# Side-chain replacements in a nanobody against a SKP1-like protein

The site on this SKP1-like protein from Malvaceae poses a problem of mixed chemistry. Its helices present aliphatic and aromatic side chains among amides and charged groups, so a binder must cover nonpolar surface while finding partners for the polar groups it takes out of water. The binder here is a nanobody (VHH). All structures and binding outcomes are computational predictions, untested by experiment.

Target sequence: MATTSDESKKITLRTADNQEFEVEEAIAMKFVTVKTFFEENPEACEEAMPLPNVSAKCLSDIIEYCKEHLKKGDEAAETSFDEEFVKARDNETLKEMILGANYLNIKDLLDMLNQAVADRIQNKSVEYVRRFFGIDNDFPPEEEARLRAENAWAFEGVDPDDDA

Starting nanobody: QVQLVETGGGLVQPGGSLRLSCTASGFSLRTFGDNWVRQAPGKGLEWLSGIGESSDKAYYADSVKGRFTISRDNAKNTLYLQMNSLQPDDTAVYFCARFVIDPSQTLRAYWGQGTQVTVSS

Here is the predicted structure of the unmutated complex.
């Protein structure tokens, strides 16, 4: 299948919230799910590929990561980027990125996000960790306050549950 | 039925070594990372080491670098933690944890029951 030079360099993706992104081929090749889809469906490259469950915000964040990691270079600068990238983002954003990176099958991003999760649960309560991992909130606000009061010794020295 | 089972804990003198094992069964979900975590009495959870699904690259918390080594035997579905140069501050319950993403796009963590490690003269 042949495309124009601009089209051969870009792939159109449609997010779950119906925004379209024109993504450079070098970046799109990091998205193994996208790469595989177009390899199996060459004529589909002229249409937007839908990304269910990946929001525009999430895709934008993932593209930012992938752009930086395609730069030749300095491992120290890349490490510094990753640290600031994670630091700038709250827990819900990180979880959304994990799910998006999994859907897109971006293994280096998933490895980095595994480390980010480890850092976020450091010195946290078991209840915090259960909530972080997508378990529905089993503890309404009043019940959580009661459990903390009943188990005050267990929460001594534990960081606050919010990440701010 | 998903299960993680830790073994290998016990009492050891300072400077000693232990090898922990974590055997996984019943998993059909995409694993995104295997990890060792510990909890000392009255403390929060401390992540120690992790290894990704598709790579042998291992990561370590600063507190255990050079002393602890994570490894995985995929044929046996077993995760290991070799702990050397143990000190009283390493006394804790040690858990293995598997981070997964299920087909409904939910991030989940599974934990073993824990194994006690006590470092005391």
């Amino acid at each position: 299948m042949a495309t124009t030079s601009d089209e051969s360099k870009k792939i159109t993706l449609r997010t779950a919230d119906n925004q379209e992104f024109e993504v450079e081929e070098a970046i799109a090749m990091k998205f193994v799910t996208v790469k595989t889809f177009f390899e199996e469906n060459p004529e589909a490259c002229e249409e937007a590929m839908p990304l269910p469950n990946v929001s525009a915000k999430c895709l934008s964040d993932i593209i930012e990561y992938c752009k930086e990691h395609l730069k030749k270079g300095d491992e120290a600068a890349e490490t510094s980027f990753d640290e600031e990238f994670v630091k700038a983002r709250d827990n819900e954003t990180l979880k959304e990125m994990i799910l998006g990176a999994n859907y897109l099958n971006i293994k280096d991003l998933l490895d980095m996000l595994n480390q980010a999760v480890a850092d976020r649960i450091q010195n946290k309560s078991v209840e915090y960790v259960r909530r972080f991992f997508g378990i529905d909130n089993d503890f309404p606000p009043e019940e959580e306050a009661r459990l903390r009061a009943e188990n005050a010794w267990a929460f001594e020295g534990v960081d606050p549950d919010d990440d701010a | 039925q998903v299960q993680l089972v830790e073994t290998g804990g016990g009492l050891v003198q300072p400077g000693g070594s232990l090898r922990l094992s974590c055997t996984a069964s019943g998993f059909s979900l995409r694993t995104f990372g295997d990890n060792w975590v510990r909890q000392a009495p009255g403390k929060g959870l401390e992540w120690l080491s992790g290894i990704g699904e598709s790579s042998d690259k291992a990561y370590y918390a600063d507190s255990v670098k050079g002393r602890f080594t994570i490894s995985r035997d995929n044929a046996k579905n077993t995760l290991y933690l070799q702990m050397n140069s143990l000190q009283p501050d390493d006394t804790a319950v040690y858990f293995c944890a598997r981070f997964v993403i299920d087909p409904s796009q939910t991030l989940r963590a599974y934990w073993g029951q824990g194994t006690q490690v006590t470092v005391s003269s």

Numbering is sequential along each chain and follows no antibody scheme. Residues belong to the binder unless marked as the target's.

In the starting model, F32 of CDR1 rests against target I98, L110 and N114. CDR3 places F99, I101, L107 and A109 on a largely nonpolar surface that includes target I98, L99, V117 and F133, while framework residues G44, L45 and W47 form hydrogen bonds along target Q122 to K124. Each mutant is made from, and compared with, the best design so far, called the incumbent.

## R30S, K57R and A109L

Predicted affinity rises with R30S, K57R and A109L, and this mutant becomes the incumbent. S30 gives up the arginine's hydrogen bonds to target N102 and N105, only grazing the former. R57 in CDR2 just reaches target D111, where lysine had no stable contact. L109 meets target F133 as alanine did, but offers more nonpolar surface. Framework Q39 and F95 also gain contacts with target A154 and L147, respectively. Fuller coverage of the aromatic ring is a plausible cause, although no replacement is tested alone.

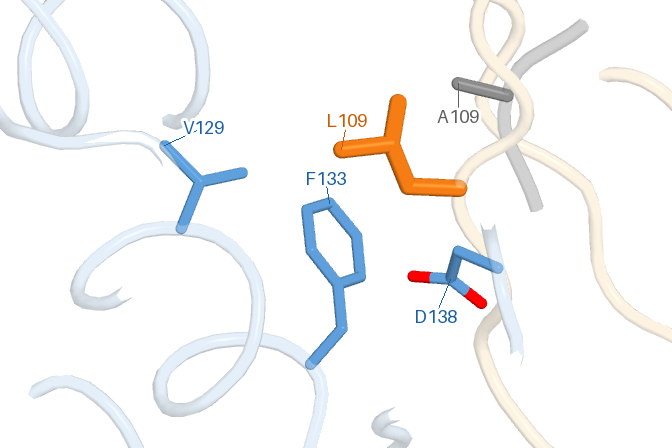
A109L near target V129, F133 and D138, with the old side chain gray, the new one orange and target residues blue. Dashes in these pictures mark polar contacts in a single prediction; the discussion ignores those that don't recur across predictions.

## S55G, V100T and S104Q

S55G, V100T and S104Q leave predicted affinity about level, so the incumbent stays. None of these positions holds a contact with the target before or after, which may explain their tolerance of changes in size and polarity. F95 loses its contact with target L147 at no evident cost.

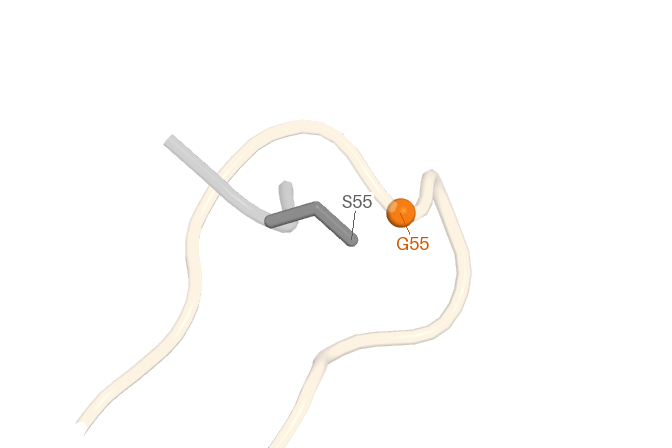
S55G, with no target residue close enough to be drawn.

## Y59T and L107W

The pair Y59T and L107W is expected to hurt and is not kept. The Y59 ring lies against target D111 and Q115, whereas threonine offers only a hydrogen bond to the latter. W107 retains leucine's contacts with target K95, I98 and F133 and adds target V117. The pose shifts, giving L45 a backbone hydrogen bond with target K124 but separating F95 and W111 from target L147 and F139. Either the bulky indole or the missing tyrosine ring could be responsible.

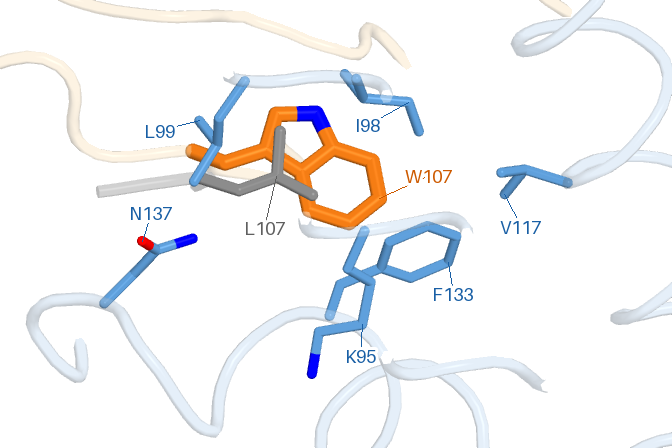
L107W among target K95, I98, L99, V117, F133 and N137.

## D56S and T106Q

With D56S and T106Q, predicted affinity rises, and both are carried forward. Position 56 has no persistent contact in either form. Q106 exchanges threonine's contact with target I135 for a glancing one with target G134. Neighboring L107 gains target L99, while F95 loses target L147. These contacts do not clearly explain the gain, though removing a negative charge from a loop near target D111 may contribute.

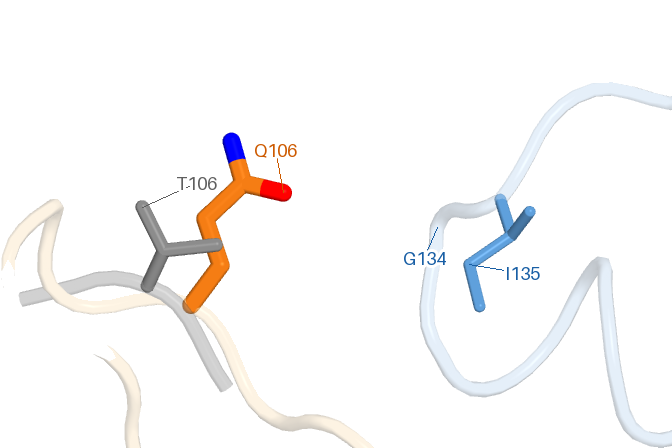
T106Q beside target G134 and I135.

## G52Y, Y59P and F99Y

Combining G52Y, Y59P and F99Y makes predicted affinity fall, and the incumbent stands. Y52 settles against target N114, while Y99 loses that residue and keeps target V117 and F133. P59 only skims target Q115, where tyrosine covered both it and target A118. In the shifted pose L45 gains contacts, but N35 loses its hydrogen bond to target N114 and W47 its packing against target I121 and Q122. Crowding at position 52, a hydroxyl on nonpolar surface and a proline-constrained backbone are all possible causes.

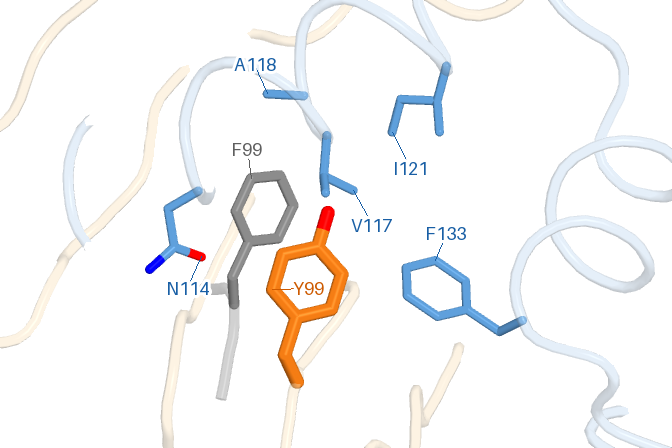
F99Y with target N114, V117, A118, I121 and F133.

## S28T, S55G, Q106G and L109V

Predicted affinity falls sharply with S28T, S55G, Q106G and L109V, which are set aside. Positions 28 and 55 stay clear of the target, and G106 brushes target L99 in place of target G134. V109 still meets target F133, but L107 loses target L99. The contact changes are small for so large an effect. Valine may cover the ring less fully, or glycine may loosen CDR3.

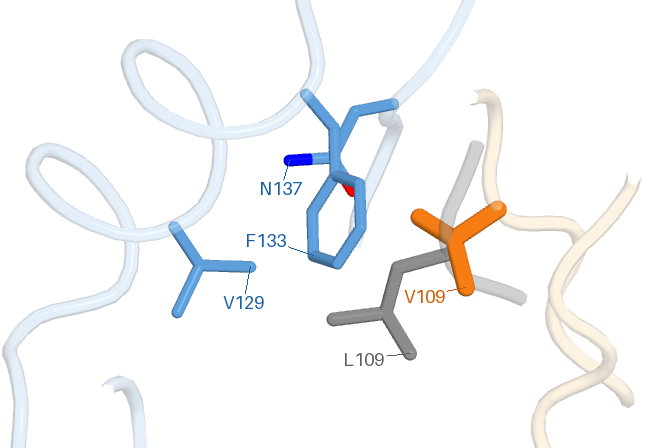
L109V near target V129, F133 and N137.

## D34N, Y59R, F99K and I101V

The set D34N, Y59R, F99K and I101V is expected to hurt greatly and is discarded. The mutant cannot be placed reliably on the target, so its contacts are unknown. In the incumbent, D34 grazes target N114, Y59 covers target Q115 and A118, and F99 and I101 occupy the largely nonpolar surface. Burying lysine's charge beside target V117 and F133 is a likely penalty, but it cannot be separated from the other replacements.

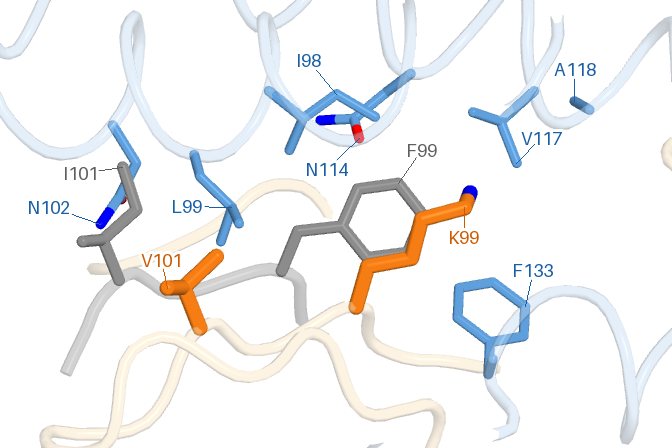
F99K and I101V with target I98, L99, N102, N114, V117, A118 and F133.

## F32T and I51Y

F32T and I51Y bring a large fall in predicted affinity, and neither is kept. T32 retains target L110 and hydrogen-bonds to target N114, but lacks the ring's reach to target I98. Y51 loses isoleucine's faint contact with target N114. Although S55 and Y59 gain hydrogen bonds to target D111, N35 loses its own to target N114, and W47 trades packing against target I121 and Q122 for target Q115. The new polar contacts apparently cannot repay these losses.

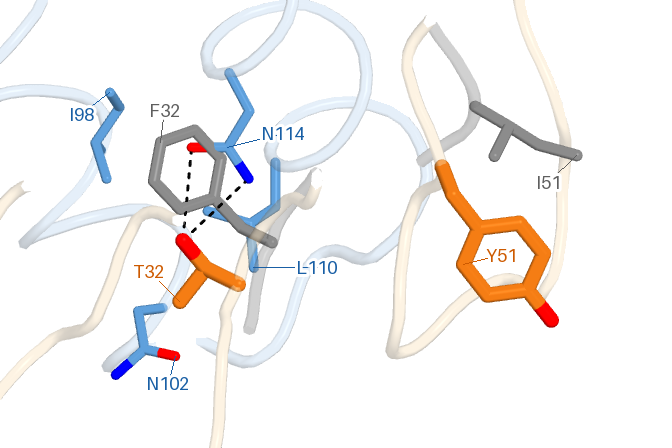
F32T and I51Y with target I98, N102, L110 and N114.

## E53R, F99R and L109G

Predicted affinity falls steeply with E53R, F99R and L109G, leaving the incumbent in place. No dependable model of the complex emerges, so only the old contacts offer clues. E53 forms a salt bridge with target K107, which arginine could turn into repulsion. F99R brings charge to nonpolar surface, and L109G removes a side chain from target F133. Any of these could contribute.

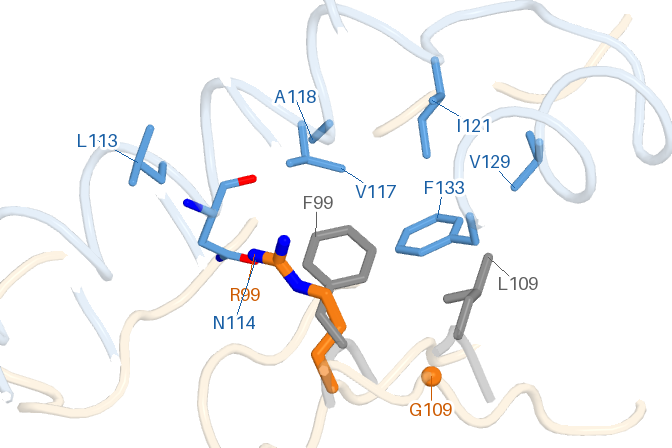
F99R and L109G, laid onto the earlier design's pose, with target L113, N114, V117, A118, I121, V129 and F133.

## L107Y and R108K

L107Y with R108K is expected to hurt severely and is not adopted. Y107 keeps target K95 and I98 and reaches target V117, but abandons target L99 and F133. K108 loses arginine's light contacts with target F133 and I135. Farther away, F32 and N35 lose contacts with target N114, and W47 with target Q122. A flat, polar-tipped ring may fit this space less well than branched leucine does.

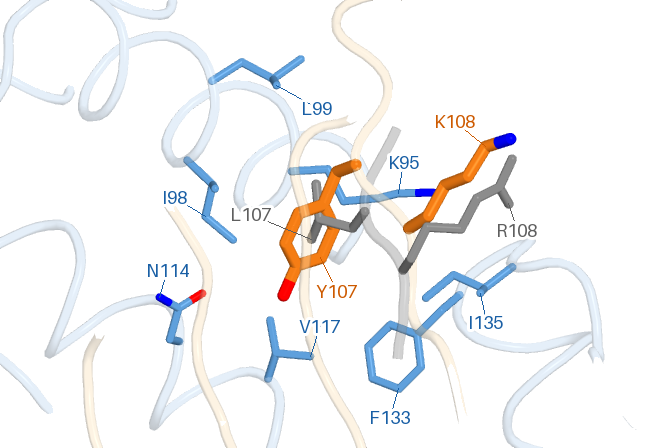
L107Y and R108K with target K95, I98, L99, N114, V117, F133 and I135.

## I51P, R108E and L109F

For I51P, R108E and L109F, predicted affinity falls far below the incumbent's, and the mutant is dropped. Position 51 remains marginal to the interface, and E108 loses arginine's weak contacts. F109 adds target V129 to target F133, but the pose moves and G44 loses its backbone hydrogen bond to target N123. The larger ring may displace the binder, although the charge reversal or the proline could matter as much.

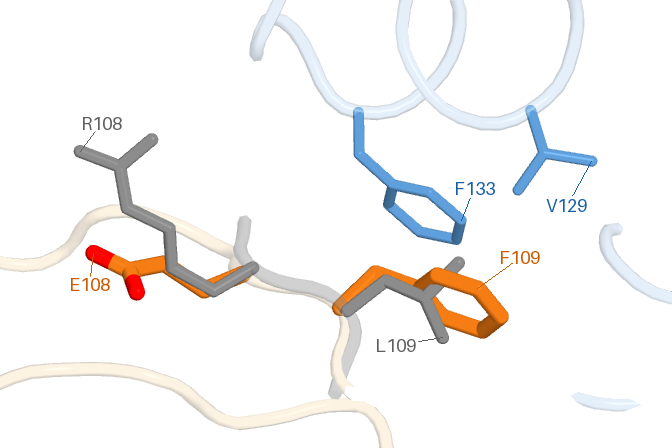
L109F and R108E near target V129 and F133, with the old binder laid onto the new pose.

## F32S, G52K, Q105Y and L107F

Together, F32S, G52K, Q105Y and L107F are expected to hurt badly, and none is retained. K52 gains a hydrogen bond to target Q115, and Y105 bonds to the backbone of target N53, L99 and G100. However, S32 replaces all of the ring's packing with a backbone hydrogen bond to target N114, and F107 exchanges target L99 for target V117. N35 and W47 lose the same contacts as in the F32T mutant, suggesting that F32 helps seat the wider interface.

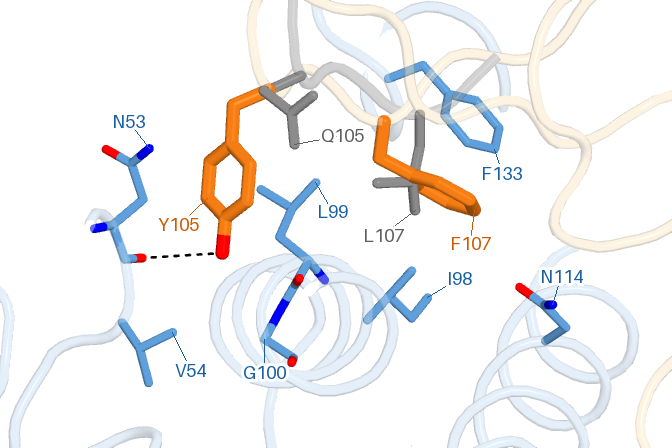
L107F and Q105Y with target N53, V54, I98, L99, G100, N114 and F133.

## E53G, A58I and I101V

The combination E53G, A58I and I101V is expected to help and becomes the incumbent. G53 loses the salt bridge to target K107 but keeps its backbone hydrogen bond to target D111. I58 makes no lasting contact, and V101 releases target I98 while holding target L99 and N102. L107 loses target L99. Meanwhile, new hydrogen bonds join S30 to target N102, the S56 backbone to target D111, and R57 to target Y65. A more flexible, less acidic CDR2 may fit the target more closely.

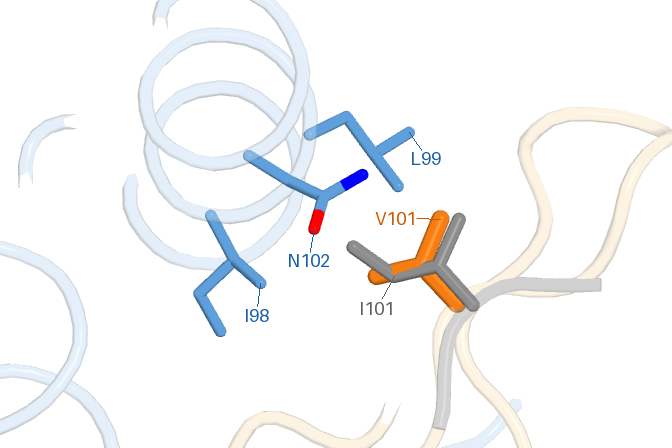
I101V beside target I98, L99 and N102.

## G33D and L109W

Predicted affinity falls heavily with G33D and L109W, so neither is carried forward. The mutant has no trustworthy bound arrangement to inspect. In the incumbent, G33 lies just within reach of target N114, and L109 rests on target F133. There may be too little room for a carboxylate at the first position or an indole at the second.

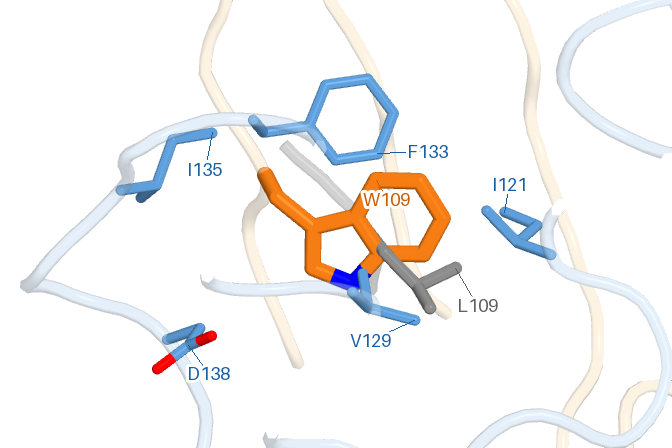
L109W with target I121, V129, F133, I135 and D138.

## R57K and V101I

Restoring two starting residues through R57K and V101I is expected to hurt greatly, and the incumbent remains. By this stage R57 forms salt bridges with target D82 and D108, hydrogen-bonds to target Y65 and D111, and lies against target D111 and M112. K57 keeps only a faint contact with target D111. I101 regains target I98, but S30 and G53 lose hydrogen bonds and W47 loses packing against target Q122. Lysine preserves the charge, so the likely deficit is arginine's broad guanidinium group, which can engage several partners at once. A cost from V101I remains possible.

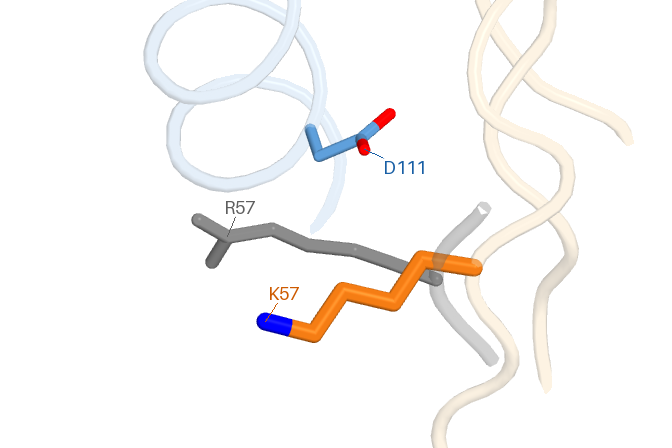
R57K near target D111, with the old binder laid onto the new pose.

## S55G, V100T and D102S

Predicted affinity is essentially unchanged by S55G, V100T and D102S, which are not adopted. Glycine at position 55 skims target D111 as serine did. Positions 100 and 102 stay out of regular contact, consistent with their tolerating a small hydroxyl side chain.

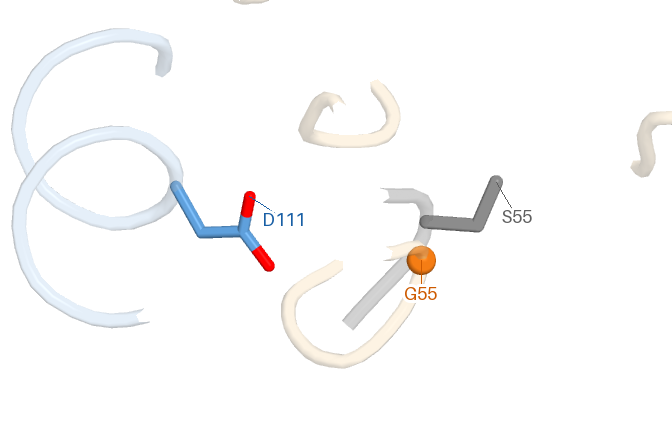
S55G beside target D111.

## L29D, S55G, V100T and S104Q

With L29D, S55G, V100T and S104Q, predicted affinity rises, and all four are kept. G55 now makes a backbone hydrogen bond to target D111, while the other three positions remain without stable contacts. Elsewhere, F99 gains target I121 and L107 recovers target L99. The same set without L29D was neutral earlier, but on a different incumbent, so the gain could reflect L29D, the since-altered CDR2, or both.

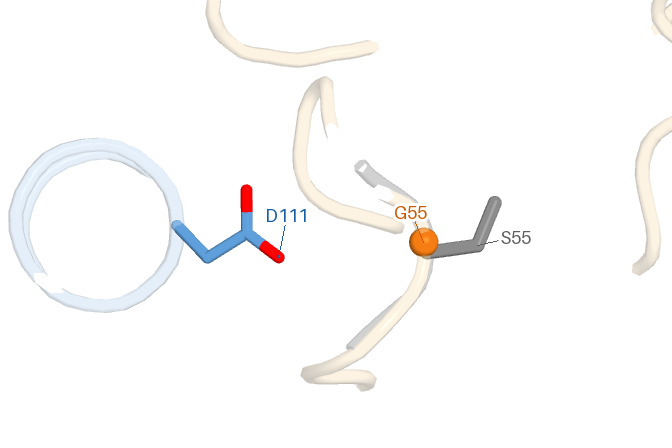
S55G shown with target D111.

## The resulting design

This last mutant is the best design overall, with a confidently modelled interface and a predicted affinity far above the starting nanobody's. It carries L29D, R30S, E53G, S55G, D56S, K57R, A58I, V100T, I101V, S104Q, T106Q and A109L.

Final sequence: QVQLVETGGGLVQPGGSLRLSCTASGFSDSTFGDNWVRQAPGKGLEWLSGIGGSGSRIYYADSVKGRFTISRDNAKNTLYLQMNSLQPDDTAVYFCARFTVDPQQQLRLYWGQGTQVTVSS

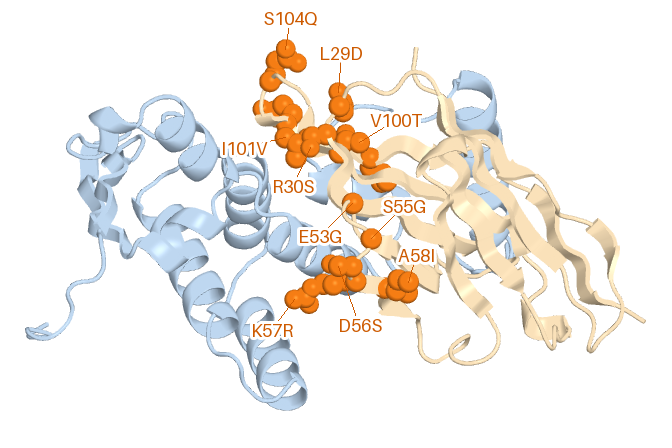
The whole final complex, with the target pale blue, the binder pale orange and side chains that differ from the start as orange spheres.

## What this target wants from a binder

The predictions favor a nonpolar core of closely matched size. Phenylalanine at position 32 covers target I98 and L110, and phenylalanine at 99 covers target V117, I121 and F133. Leucines at 107 and 109 also meet target F133, and valine suffices at 101 against target L99 and N102. W47 and Y59 extend this surface with aromatic rings around target A118.

For the acidic part of the site, the models favor glycine and serine at positions 53 to 56, whose backbone bonds to target D111, and arginine at 57 to bridge target D82 and D108. Small polar residues S30 and N35 pair with target N102 and N114, and the L45 backbone pairs with that of target N123.

The predictions disfavor mutants with charge or a hydroxyl at 99, small polar residues at 32, aromatic rings at 107, loss of the ring at 59, or lysine at 57. Both smaller and larger substitutes for L109 also appear only in poorer mutants. Because every mutant combines replacements, these preferences are inferences, firmest where several different substitutes point the same way.